A minibinder for a phosphotransferase IIB subunit

The target is a clostridial phosphotransferase system lactose/cellobiose-specific IIB subunit: MRSNGKRVVLVACGTGIATSTVVAERVKKIIEENAINADVVQCKMSEVASRENEADLLVTTSILPKTYKIPVVNAMGYLTGMGVEKLDQQILDYLTLKNSEVKKSNG

The starting binder has 84 residues: SIIDRLKKYIDEFKKAKTIKDKEKVVKEAIKVLPKEQRERVVKAFKTNPNEAQFEIEIVEDGKKYILAIAREGDELGMGLIKVN

Backbone model:
């Protein structure tokens, strides 16, 4: 999370920038439609580890060779058409409630 | 053309009703790939049938496409995306 309270979503895909642009545009649409205070940042898969501390969610089409400190969503369905509504809801859940709700029950 | 062949396989994939029929279409579609890539896809589906996924770049006449293939449990997906 950025210092201004804005969440950061990393989007990284194995085949390069064009695939990650397709995925990033979908995530941006979710953010806009739900008035979420978040930014989307595209990067290379090789850059994810160094950017992890700046981000709140990783959305990727790659099978992960390791675990990261932030939540990860596999967004392959945006390319194959498989399970698109479920993916939308999963991303929305990560951006709106899960971390905040766990910490805040009486605010 | 390779892309025209893949577009036909995508149409066949959408019409296939069982996972076995979908797998058959995928096996035919990947024949447009170099042999080494095709063999990697086949091996991965045999070894990790519930988690295999691939993004395969195809360039034709200066246009770039991504062939995306993924299995999750009993579901199989295949899509062809034109990328600029």

The site combines nonpolar target residues (A18, I63, M76, L79, M82) with polar ones (T15, T61, N74). Three binder strands cover it. Q53 and E55 on the first supply hydrogen bonds, while A68 and A70 on the second and E75, I81 and V83 on the third supply packing. All structures and binding effects here are model predictions, and experiments might show otherwise.

1. The complex with I56S+A68L+G77S is predicted to be far looser than with the starting binder, which remains the incumbent. Binder A68 originally rests against target L79, and G77 grazes target T80 and M82. Larger residues may crowd this surface, but the design has no reliable pose in which to check.

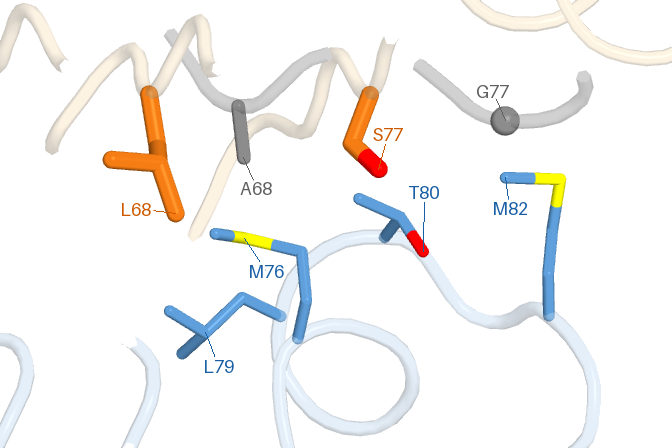
A68L and G77S are shown with old side chains in gray, new ones in orange, and target M76, L79, T80 and M82 in blue. Dashes in these pictures mark polar contacts in a single prediction; the description keeps to bonds found in a majority of the models.

2. The computed outcome of I56Q+A70I+E72I+E75K is a large loss of binding. In the incumbent, A70 lies against target M76 and E75 against target M82. Branched isoleucine may not fit where alanine does, although the design cannot be placed with certainty and any of its substitutions could be responsible.

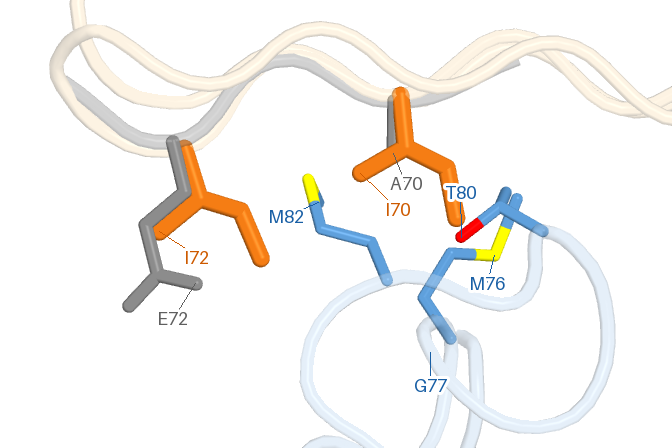
A70I and E72I, laid onto the earlier pose, appear with target M76, G77, T80 and M82.

3. With Q53M+A70I+G77A, predicted binding goes down sharply. Binder Q53 hydrogen-bonds to target N74 and the backbone of target T61, a role methionine is poorly equipped to fill. Two small residues also grow, and no dependable pose emerges to separate these effects.

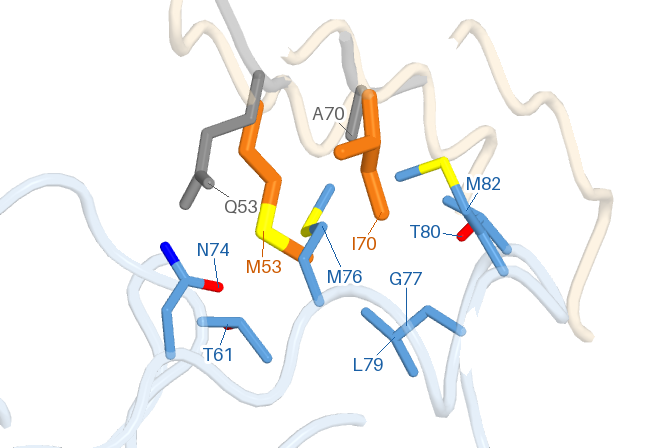
Q53M and A70I are overlaid on the earlier pose near target T61, N74 and M76.

4. The I2M+N50E+E51N+E55I design is predicted to bind more favorably and becomes the incumbent. I55 gives up the glutamate's hydrogen bonds to target T15 and T61 but still packs against target T15, M76 and L79. Binder I66 gains contact with target A18, T19 and V22. Removing a charge from largely nonpolar surroundings plausibly outweighs the lost bonds, though the other substitutions, which make little or no contact, may contribute.

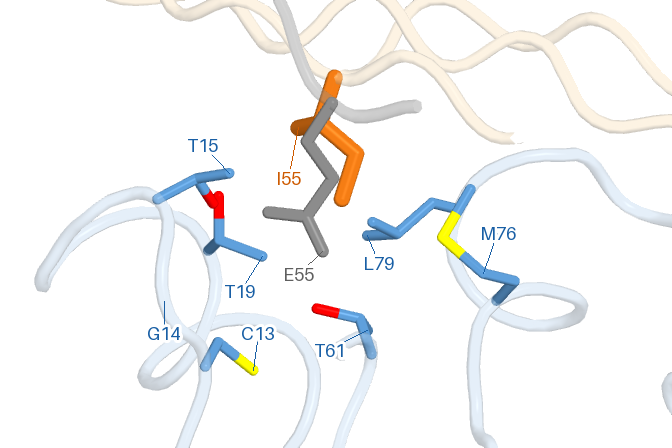
E55I is shown among target T15, T19, T61, M76 and L79.

5. The complex bearing E57M+I66E+L76W is expected to be much looser than the incumbent's. Position 57 loses its contact with target A18. E66 hydrogen-bonds to the backbone of target T19 but lacks the isoleucine's packing against target A18 and V22, suggesting that the new bond is a poor exchange for nonpolar coverage.

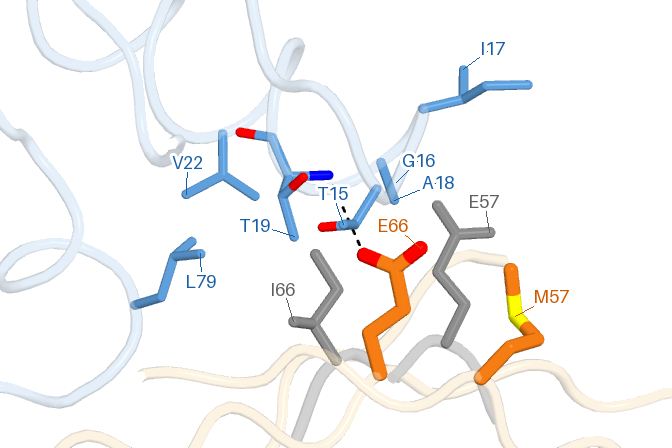
I66E and E57M appear beside target T15, A18, T19 and V22.

6. The modelled outcome of G77R+M78Y+I81L is a large loss of binding. R77 reaches target T80 and M82, but L81 keeps target V22 without holding target L79, which binder I66 now contacts. Binder Q53 loses its bond to target N74, and V83 leaves target A18. The added bulk may shift the strands across the site.

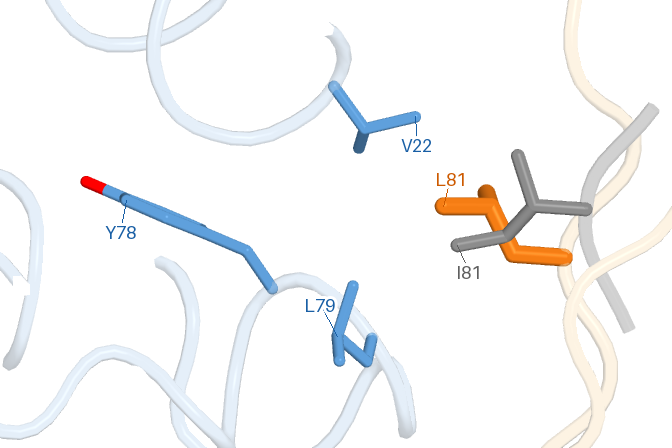
I81L is drawn with target V22, Y78 and L79.

7. With A44I+E60V+L67F, predicted binding goes up, and this design becomes the incumbent. None of these positions steadily touches the target before or after. Elsewhere, binder E57 gains hydrogen bonds to the backbone and side chain of target T19, and I66 gains contact with target L79. The benefit is presumably indirect, perhaps through better seating of the strands.

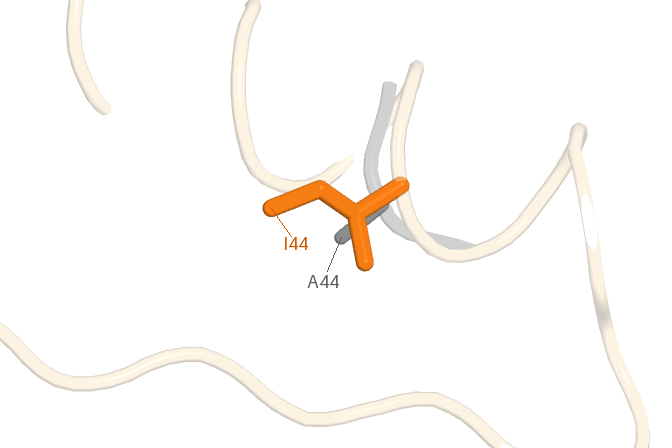
A44I is shown, with no target residue near enough to draw.

8. The F54Y+I55F+I66M+M78Y design is predicted to bind far less favorably than the incumbent. Binder I55 and I66 together cover target T15, A18, T19, V22, M76 and L79. Both replacements remain hydrophobic, so size and shape may be at fault, but the design yields no trustworthy pose.

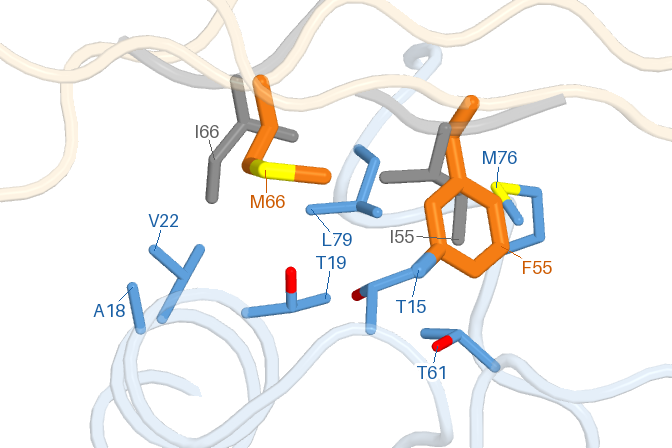
I55F and I66M appear with target T15, A18, T19, V22, M76 and L79.

9. The complex with I66N+A70R+M78W is predicted to be far looser. Asparagine puts an amide where I66 meets target V22 and L79, and arginine puts a long, charged chain where A70 meets target M76. Both seem ill matched to these nonpolar partners, though the new contacts cannot be established.

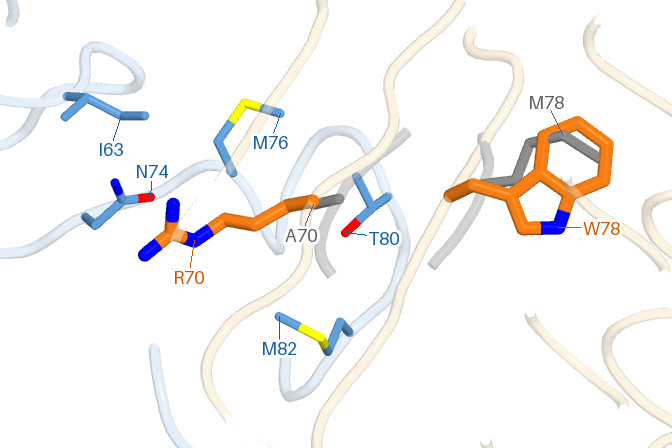
A70R and M78W are drawn near target I63, N74, M76, T80 and M82.

10. The computed outcome of A70I+G77F+I81F+V83P is a large loss of binding. Three positions grow, including A70 beside target M76 and I81 beside target V22 and L79. Proline replaces the valine on target A18 and could distort the third strand. With no credible pose, crowding and distortion remain conjectures.

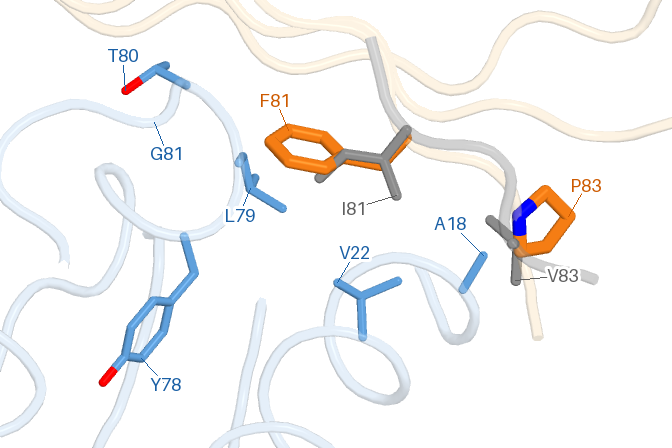
I81F and V83P, laid onto the earlier pose, appear with target A18, V22, Y78 and L79.

11. With D11K+T47K+K64T, predicted binding goes up, and all three substitutions pass into the incumbent. Helical positions 11 and 47 make no lasting target contact, and T64 only brushes target A18, as the lysine does. Binder V83 gains packing against target V22, but the contacts do not reveal which substitution helps.

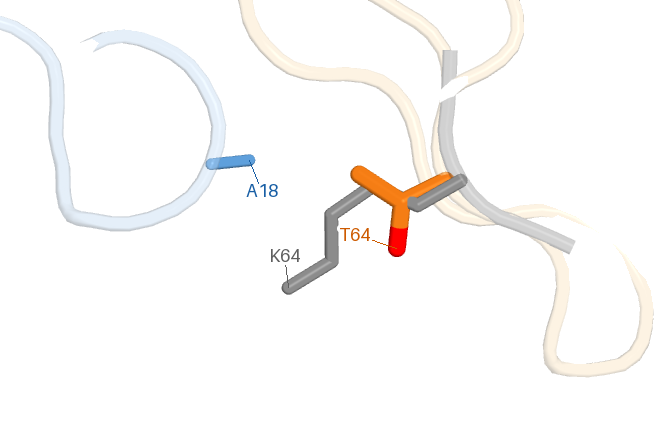
K64T is shown beside target A18.

12. The D4K+I19L+E72D design is expected to bind about as favorably as the incumbent, which stays. The two helical substitutions lie off the interface, and position 72 skims target M82 with either acid. Shortening such a marginal side chain appears to matter little.

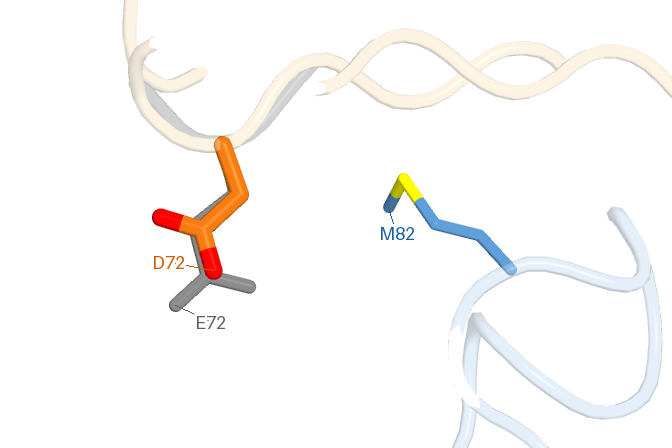
E72D is shown beside target M82.

13. The complex bearing I55A+I56V+E57D+I66L is expected to be much looser. The incumbent's E57 packs along target T15, G16 and A18 and hydrogen-bonds to target A18 and T19, whereas the shorter D57 scarcely reaches target T19. A55 only grazes target M76, L66 trades target L79 for A18, and binder A70 loses target M76. Keeping charge and hydrophobicity seems insufficient when reach is lost.

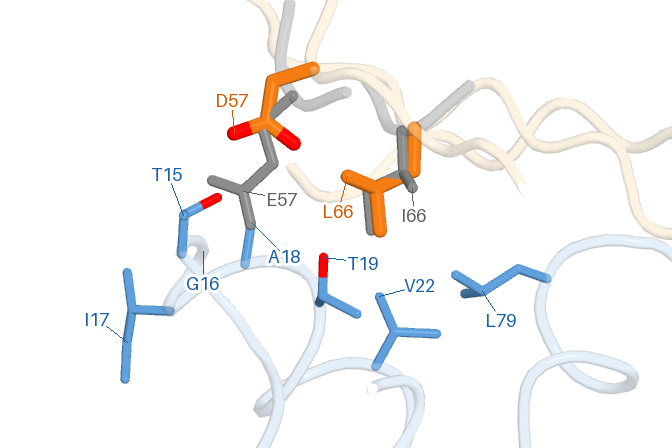
I66L and E57D appear with target T15, G16, A18, T19, V22 and L79.

14. The modelled outcome of E57Y+E72Q+L80F is a loss of binding. Y57 still hydrogen-bonds to target T19 and exchanges a backbone bond to target A18 for one to target T15. Q72 and F80 make only glancing contacts. However, binder I66 leaves target T19 and V22, and Q53 loses its bond to target N74, so the ring may be accommodated at the expense of other contacts.

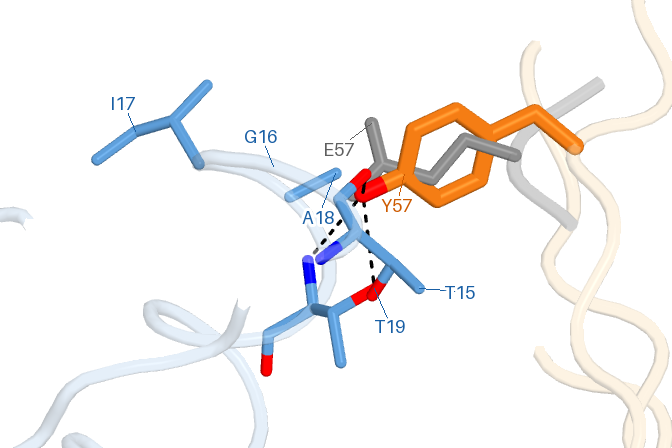
E57Y is drawn against target T15 through T19.

15. With D21E+V32A+E50K+E72D, predicted binding stays about level, and the incumbent is kept. Only position 72 approaches the target, again just brushing its M82. Binder V83 loses its packing against target V22, which suggests that this contact is not decisive.

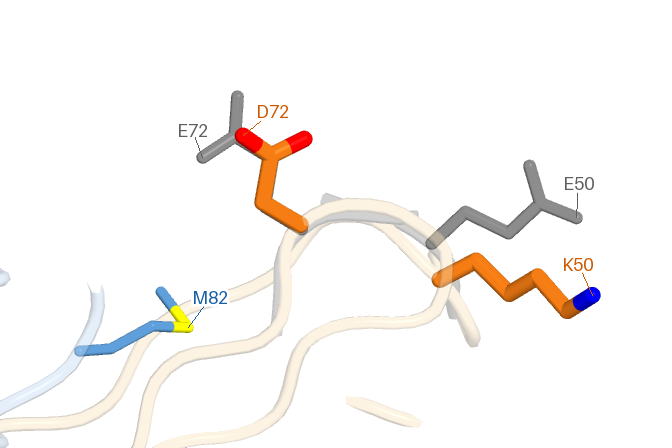
E72D and E50K are shown with target M82.

16. The F54I+L76F+I81A design is predicted to bind less favorably than the incumbent. Binder positions 54 and 76 remain peripheral, while A81 contacts target V22 instead of L79. Binder Q53 loses its bond to target N74, and E57 its packing against target T15 and G16. New contacts by binder I55, I66 and V83 with target T19, A18 and T21, respectively, apparently fail to compensate.

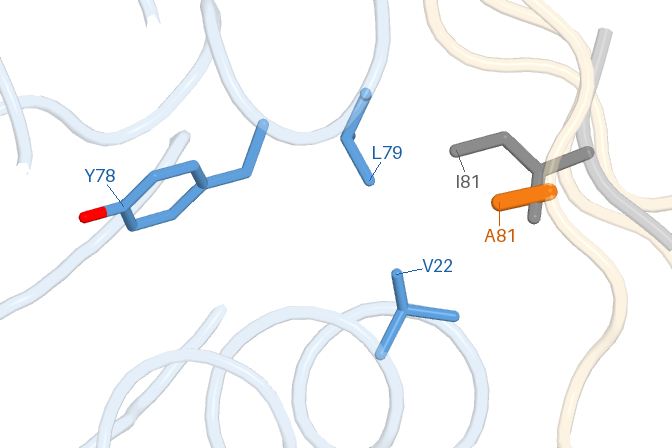
I81A is drawn with target V22, Y78 and L79.

17. The complex with Q53F+I56P+E57D+M78Q is predicted to be far looser. F53 lies against target S62, I63 and M76 but cannot form the glutamine's hydrogen bonds, and D57 again loses the bonds to target A18 and T19. Q78 stays marginal. Proline may also disrupt the first strand, so the loss has several plausible causes.

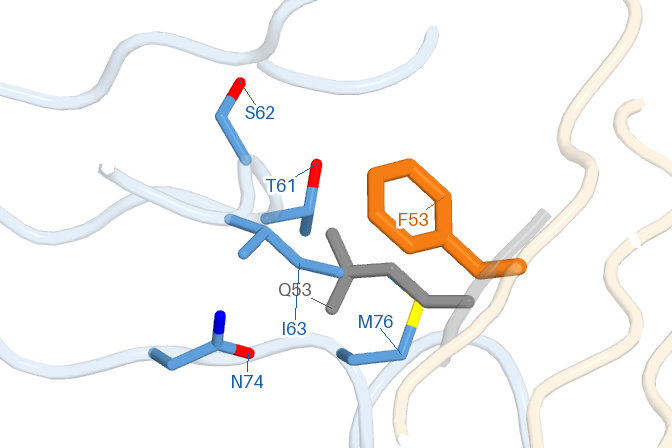
Q53F appears among target T61, S62, I63, N74 and M76.

Design 11, which also carries the substitutions of designs 4 and 7, is the best overall. Its interface is modelled with confidence, and it is predicted to bind far better than the starting binder.

Its sequence is: SMIDRLKKYIKEFKKAKTIKDKEKVVKEAIKVLPKEQRERVVKIFKKNPENAQFIIEIVVDGKTYIFAIAREGDELGMGLIKVN

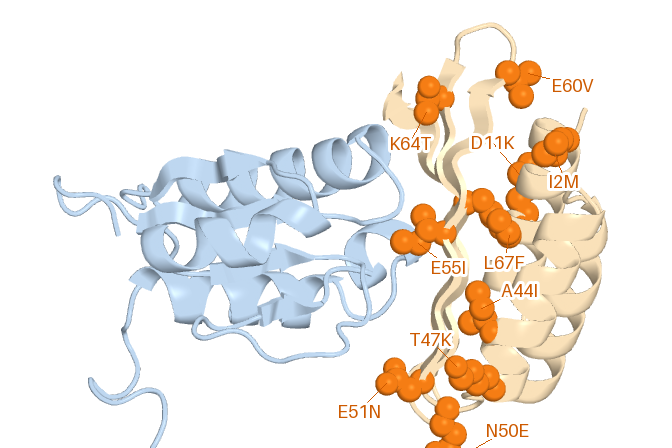
The final complex is shown with the target pale blue, the binder pale orange, and side chains that differ from the start as orange spheres.

The predictions favor an aliphatic binder surface flanked by polar anchors. Isoleucines at 55, 66 and 81 surround target L79, small A68 and A70 meet target L79 and M76, V83 covers target A18 and V22, and E75 rests against target M82. On one flank, the amide of Q53 bonds to target T61 and N74. On the other, E57 has the length to bond to target A18 and T19.

The predictions disfavor charge at binder position 55, polar residues at 66, a shorter acid at 57, loss of the amide at 53, and added bulk at 68, 70 or 77. Designs that reshape the three isoleucines, replace I56 or M78, or put proline in a strand also fare poorly. Changes away from the interface can help, apparently indirectly. Because no substitution is tested alone, each preference is an inference from combinations.